A tryptophan on a loop is the landmark of this site on a DUF7336 domain-containing protein. Beside it lie strands bearing aromatic and aliphatic side chains, and farther along is an acidic loop. The binder is a nanobody, numbered sequentially rather than by an antibody scheme. Structures and effects on binding are a prediction model's educated guesses, not measurements.

Target: MQKVYFLYHVLYEDTDDEVAKIIGIYSSYKNAELAMERTKNKPGFIDFPDGFQILEDVLNRDSWVEGFVTYTYPID

Starting nanobody: QVQLQESGGGLVQAGGSLRLSCAASGNTRGLHKYGWYRQAPGKEREFVAGIFITYTIYADSVKGRFTISRDNAKNTVYLQMNSLKPEDTAVYYCAAYNTRTNESYWGQGTQVTVSS

Here is the predicted structure of the unmutated complex.
């Protein structure tokens, strides 16, 4: 049972203008977290740090639409 | 509060093509993860294809024949089915998952019948 971690970024969450973009797919939570740190100060992301999210997924076909955990990284 | 409506099912001869649509309505904000499943009589429901934002994944049995896609402007997900075989005969269900609320939503299903 192998887990994967999608790092993605969401702008204008909970509005009609909501948009999401995948940044990367990683083999561990730590690798996704490190990628977020590399990305968060780049143009387009530095003003929206609350948009980063990590979805822990199992690329198991039966669980594609259920039973997942999403990690959100708030700004201090 | 989210409704998924499948369409495009029907009867088709082996080797033919069919395109299924899944229209999402209601409070669709945050729905970035969709999938297609199918269930033949007497069998368990099985995964067919999934999409998360732009990432796609397919069951081995349909790779190279089926394509999942999404039109964000219409809140609609598609399943293009090519080179259909009698073993593809099933009720096809659209499903969606909200990664913020952990809620799953399912459509009513659309019948696909492939004759030899």

Each variant mutates the best design so far and is compared with it. All mutations are in the nanobody, and residues on the other side are marked as the target's.

## Variant 1

Problem: What do p.Gly35Ser, p.Gly50Arg and p.Thr99Phe, one in each CDR, do together?

Solution: The predicted effect is strongly negative, and no reliable pose emerges. Thr99 normally hydrogen-bonds to target Tyr8 through a hydroxyl that phenylalanine lacks. Both glycines graze target Trp64, where arginine especially might crowd the interface.

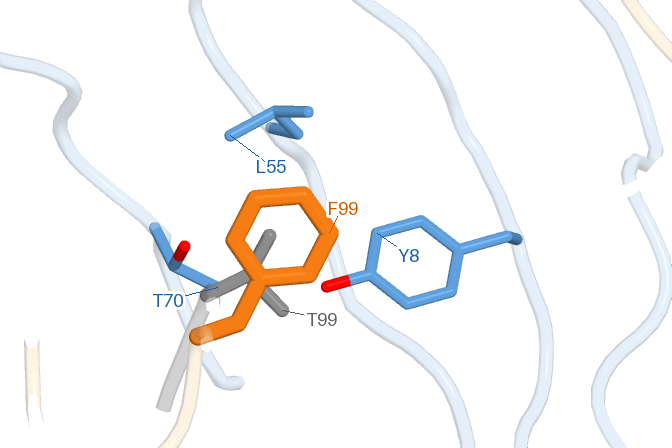
The p.Thr99Phe mutation overlaid on the earlier pose, with the old side chain gray, the new one orange, and target Tyr8, Leu55 and Thr70 blue. These views use one predicted model apiece and draw its polar contacts as dashes; the text counts only contacts that most of the models share.

## Variant 2

Problem: How does p.Tyr97Pro in CDR3 fare with p.Ile51Val and p.Thr54Tyr in CDR2?

Solution: They are predicted to be highly deleterious, leaving the pose uncertain. The CDR2 positions hardly reach the target, but Tyr97 rests against target Val65, Glu66 and Phe68. Proline removes that ring and may distort the loop.

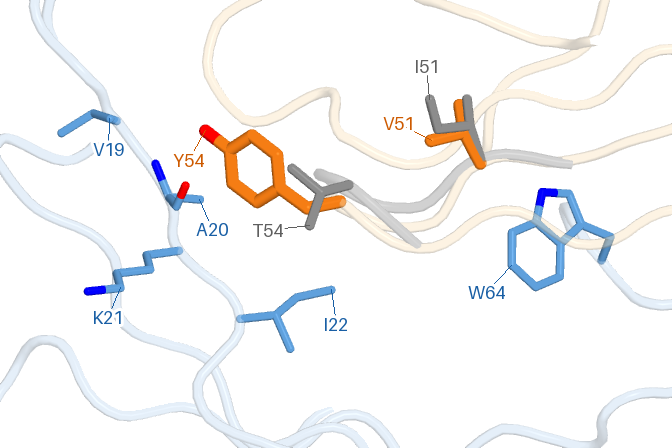
The p.Thr54Tyr and p.Ile51Val mutations on the earlier pose, near target Ile22 and Trp64.

## Variant 3

Problem: What follows from p.Tyr34Ile in CDR1, plus p.Phe52Pro and p.Ala59Ser in CDR2?

Solution: A large negative effect is predicted, with no dependable complex. Phe52 nestles among target Phe6, Tyr8, Leu55 and Trp64, a hydrophobic patch that proline probably cannot fill. Tyr34 binds through its backbone, and Ala59 is peripheral.

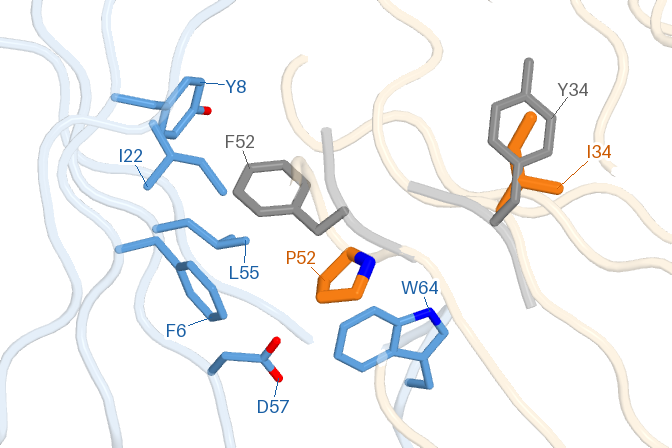
The p.Phe52Pro and p.Tyr34Ile mutations on the earlier pose, with target Phe6, Tyr8 and Trp64.

## Variant 4

Problem: What about the gentler p.Phe52Met, p.Ile57Val and p.Thr99Asn?

Solution: The predicted effect is again very negative, and the placement is unreliable. Methionine is hydrophobic but has no flat ring, while valine shortens the reach toward target Leu59 and Trp64. Asparagine can hydrogen-bond, though perhaps not with threonine's geometry.

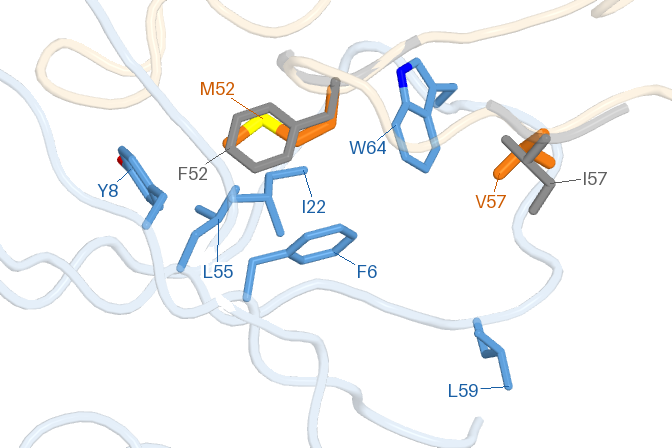
The p.Phe52Met and p.Ile57Val mutations beside target Phe6, Tyr8, Leu59 and Trp64.

## Variant 5

Problem: How do p.Ile53Leu in CDR2 and p.Tyr97Arg and p.Thr99Leu in CDR3 combine?

Solution: The set is predicted to be severely deleterious, with no trustworthy pose. Ile53 fits against target Tyr8, Ala20, Lys21 and Ile22, where branching may matter. CDR3 meanwhile gives up both an aromatic ring and a hydroxyl.

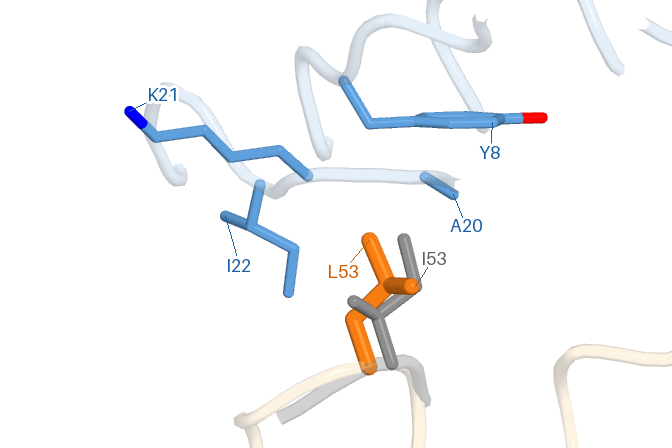
The p.Ile53Leu mutation on the earlier pose, facing target Tyr8, Ala20, Lys21 and Ile22.

## Variant 6

Problem: What happens when CDR3 takes p.Ala96Trp, p.Arg100Met and p.Ser104Ile?

Solution: The predicted effect is sharply negative, and docking becomes uncertain. Methionine cannot replace Arg100's salt bridges to target Glu13 and Asp14. Isoleucine lacks the hydroxyl Ser104 offers the backbone of target Val65, and tryptophan adds bulk nearby.

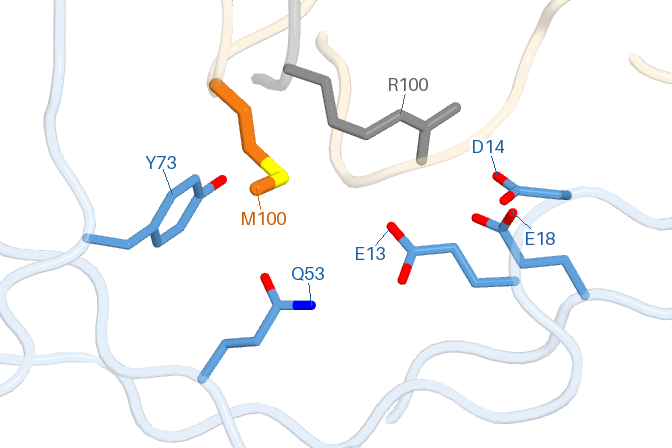
The p.Arg100Met mutation near target Glu13, Asp14 and Glu18.

## Variant 7

Problem: How does the design respond to p.Gly30Ala and p.Tyr34Thr in CDR1, with p.Ala96Gly in CDR3?

Solution: The mutations are predicted to be deleterious, though a pose survives. Position 30 loses its backbone hydrogen bond to target Glu18, and His32 lets go of target Glu18 and Ala20. Thr34 keeps the backbone bond to target Trp64. The losses suggest that glycine at 30 permits a useful loop shape.

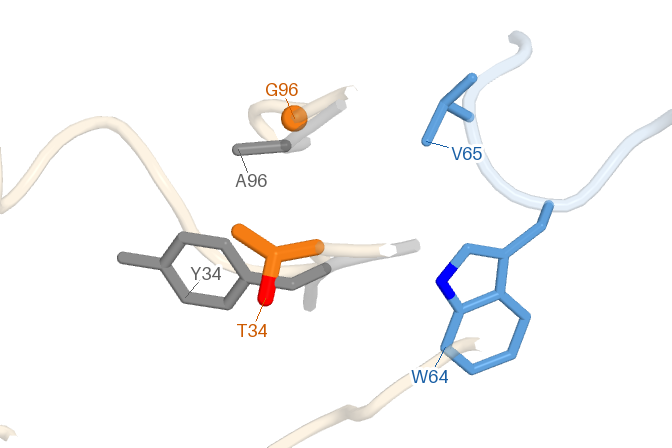
The p.Tyr34Thr and p.Ala96Gly mutations beside target Trp64 and Val65.

## Variant 8

Problem: What comes of p.Gly35Glu, p.Tyr55Gly and p.Tyr97Gly, spread across the CDRs?

Solution: Their predicted effect is heavily negative, with no credible pose. Two contacting rings vanish, including Tyr55, which covers target Phe6, Ile25 and Trp64. Glutamate also brings negative charge toward an already acidic target.

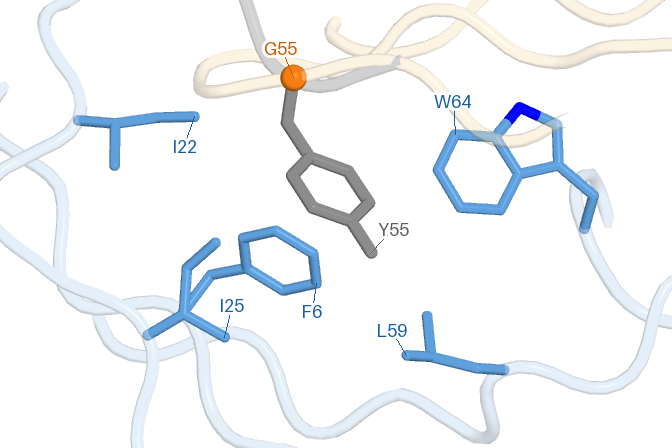
The p.Tyr55Gly mutation on the earlier pose, with target Phe6, Ile25 and Trp64.

## Variant 9

Problem: What if charges move, through p.Lys33Leu in CDR1 and p.Phe52Glu and p.Tyr58Arg in CDR2?

Solution: This is predicted to be very deleterious, and the complex is poorly defined. Leucine forfeits Lys33's salt bridge with target Asp57, while glutamate puts charge in the hydrophobic patch. Tyr58 had little contact to lose.

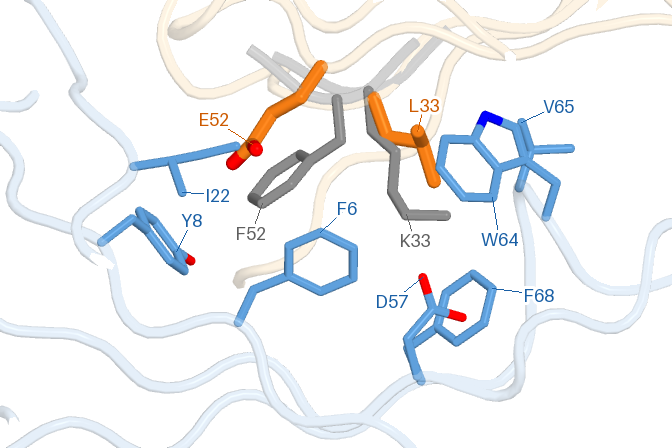
The p.Phe52Glu and p.Lys33Leu mutations on the earlier pose, with target Tyr8, Asp57 and Trp64.

## Variant 10

Problem: How do p.Ile53Met in CDR2 and p.Thr99Tyr and p.Ser104Tyr in CDR3 perform?

Solution: The predicted effect is strongly negative, without a settled pose. Tyrosine retains a hydroxyl but holds it much farther out, probably disrupting the short-range bonds to target Tyr8 and Val65. Methionine also removes Ile53's compact branching.

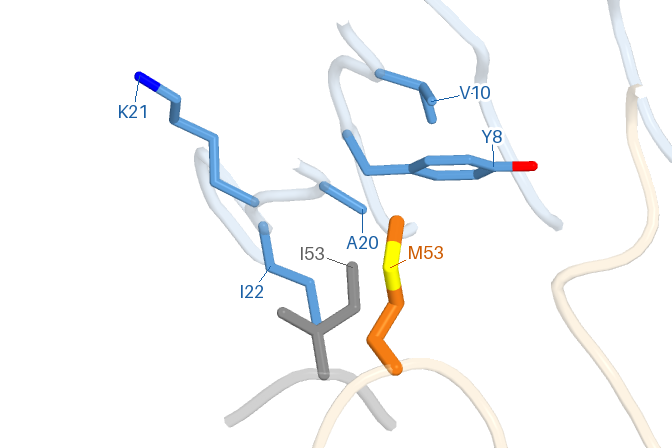
The p.Ile53Met mutation beside target Tyr8, Val10, Ala20, Lys21 and Ile22.

## Variant 11

Problem: What results from p.Phe52Tyr in CDR2, alongside p.Ala96Leu and p.Thr99Asp in CDR3?

Solution: They are predicted to be deeply deleterious, and no pose is convincing. Tyrosine keeps the ring but may bury a polar hydroxyl. Aspartate adds charge near target Tyr8 and Leu55, and leucine adds bulk near target Val65. Any could be responsible.

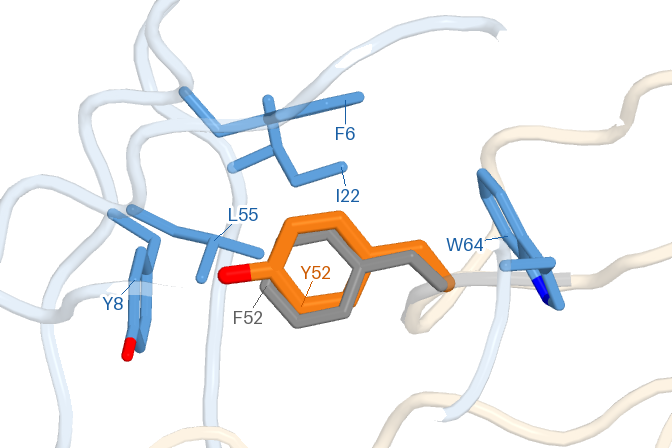
The p.Phe52Tyr mutation on the earlier pose, among target Phe6, Tyr8, Ile22, Leu55 and Trp64.

## Variant 12

Problem: How does p.Ile53Leu behave with p.Gly35Lys in CDR1 and p.Arg100Asn in CDR3?

Solution: The predicted effect is markedly negative, a large drop that leaves the pose in doubt. Asparagine removes the charge facing target Glu13 and Asp14, and lysine introduces one beside target Trp64 and Val65. Leucine's own contribution remains unclear.

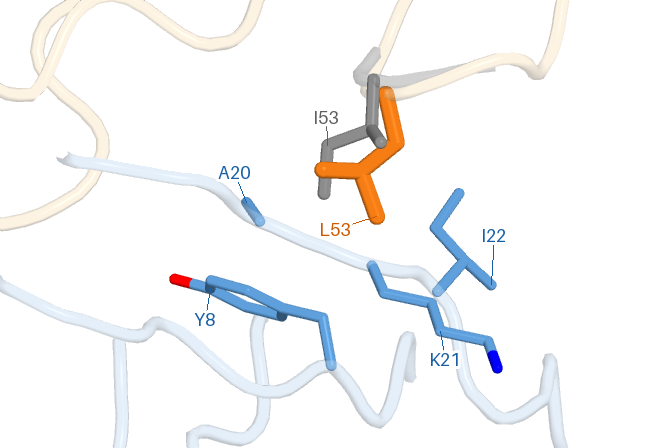
The p.Ile53Leu mutation on the earlier pose, against target Tyr8, Ala20, Lys21 and Ile22.

## Variant 13

Problem: What do p.Arg29Glu, p.Phe52Asp and p.Tyr97Phe, one per CDR, achieve?

Solution: The trio is predicted to be highly deleterious, with no reliable placement. Arg29 pairs with target Asp16, so glutamate probably turns attraction into repulsion. Aspartate is a poor match for the hydrophobic patch, and position 97 loses its hydroxyl.

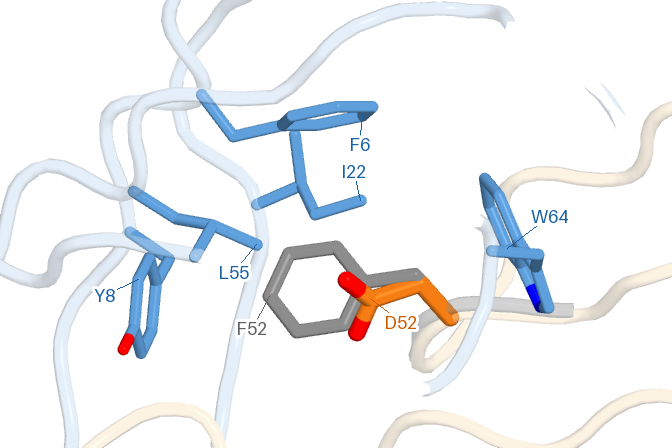
The p.Phe52Asp mutation on the earlier pose, with target Phe6, Tyr8, Leu55 and Trp64.

## Variant 14

Problem: What is the effect of p.His32Phe in CDR1, p.Thr54Asp in CDR2 and p.Asn102Gln in CDR3?

Solution: The predicted effect is positive, and this replaces the starting nanobody as the best design so far. Phe32 gives up histidine's hydrogen bond to target Glu18, but still lies against Glu18 and Ala20 and now reaches target Val10. Asp54 and Gln102 only brush the surface, so the added hydrophobic contact is a plausible explanation. Elsewhere, Arg29 gains a salt bridge to target Asp14, while Ile57 leaves target Leu59.

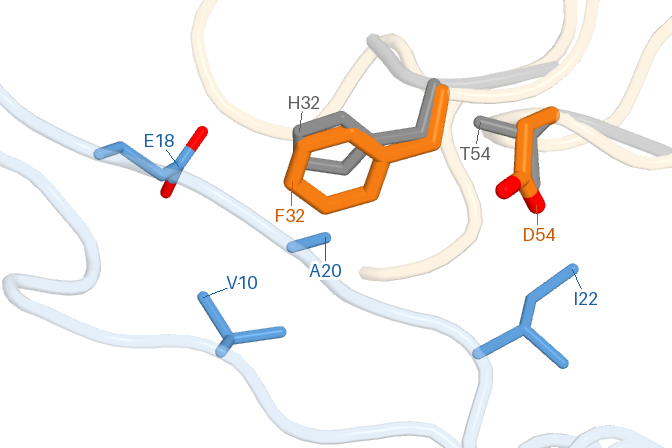
The p.His32Phe and p.Thr54Asp mutations with target Val10, Glu18, Ala20 and Ile22.

## Variant 15

Problem: How do p.Gly30Tyr, p.Phe52Trp and p.Gln102Met, one in each CDR, compare?

Solution: They are predicted to be severely deleterious, and the pose becomes unreliable. Tryptophan may not fit where Phe52 meets target Phe6, Tyr8, Ile22, Leu55 and Trp64. Replacing Gly30 could also disturb its backbone bond to target Glu18.

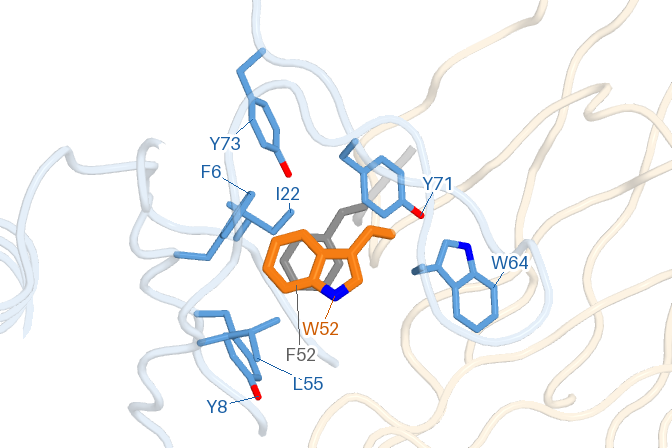
The p.Phe52Trp mutation among target Phe6, Tyr8, Ile22, Leu55 and Trp64.

## Variant 16

Problem: What about p.Arg29Asn in CDR1, with p.Ala95Tyr and p.Tyr97Trp in CDR3?

Solution: The combination is predicted to be beneficial, and all three mutations carry forward. Asn29 trades salt bridges for hydrogen bonds to target Glu18 and the backbone of Thr15, so positive charge seems optional here. Tyr95 stays against target Val65 and adds a bond to the backbone of Glu66. Trp97 gives up target Val65 and Phe68, lying instead against Leu55, Glu66 and Gly67. No single mutation can claim the gain.

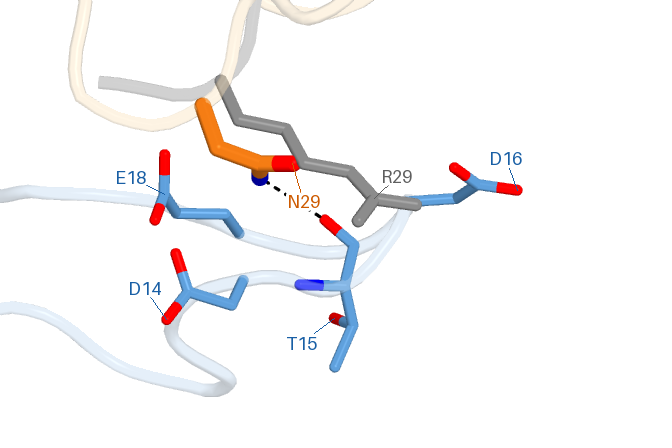
The p.Arg29Asn mutation beside target Asp14, Thr15, Asp16 and Glu18.

## Variant 17

Problem: What follows from p.Gly35His in CDR1, plus the reversion p.Tyr95Ala and p.Ser104Asp in CDR3?

Solution: The predicted effect is positive, and the mutations are kept. His35 presses against target Trp64, which glycine only skimmed. Ala95 loses tyrosine's contacts, and position 104 has no lasting contact before or after. The pose shifts: Trp97 leaves target Leu55 and, with Lys33 and Gln102, settles against target Phe68. Ring packing and this repositioning may both help.

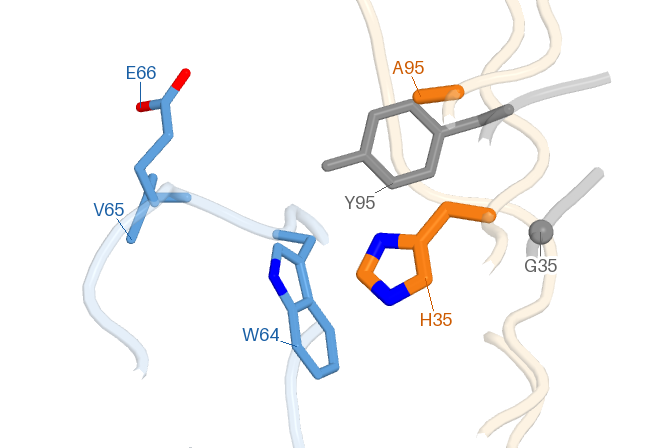
The p.Tyr95Ala and p.Gly35His mutations with target Trp64, Val65 and Glu66.

## What this target wants

Variant 17 is the overall best, with a confidently modelled interface and a large predicted improvement over the start. It carries p.Arg29Asn, p.His32Phe, p.Gly35His, p.Thr54Asp, p.Tyr97Trp, p.Asn102Gln and p.Ser104Asp.

Final nanobody: QVQLQESGGGLVQAGGSLRLSCAASGNTNGLFKYHWYRQAPGKEREFVAGIFIDYTIYADSVKGRFTISRDNAKNTVYLQMNSLKPEDTAVYYCAAWNTRTQEDYWGQGTQVTVSS

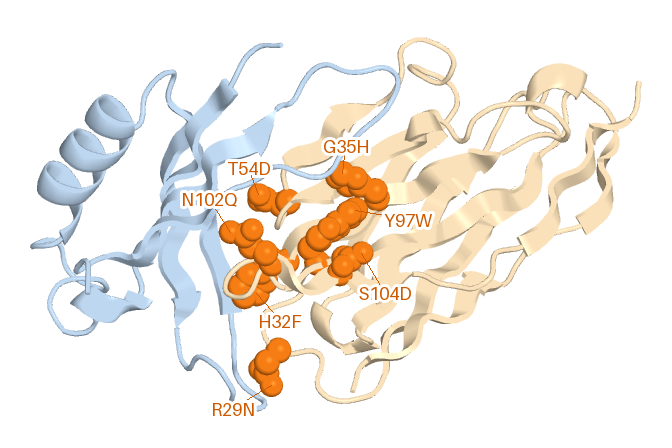
The final complex, with the target pale blue, the nanobody pale orange and side chains that differ from the start as orange spheres.

Mutations always came in threes, so preferences at single positions are inferences. The predictions favor a hydrophobic core of Phe32, Phe52, Ile53 and Tyr55 over the target strands around Phe6, Tyr8, Val10 and Ile22. They also favor rings along the target's tryptophan-bearing loop, with His35 and Tyr37 on Trp64 and Trp97 on Phe68.

Around that core, they favor Lys33 opposite target Asp57, Arg100 opposite target Glu13, and the small hydroxyl-bearing Thr99 bonded to target Tyr8 and Thr70. Neutral, polar Asn29 and flexible Gly30 suit target Glu18.

The changes to avoid are replacing Gly30, Phe52, Ile53 or Thr99, even conservatively, removing the charge at 33 or 100, and stripping the rings from 55 or 97. Every variant that did any of these is predicted to be deleterious.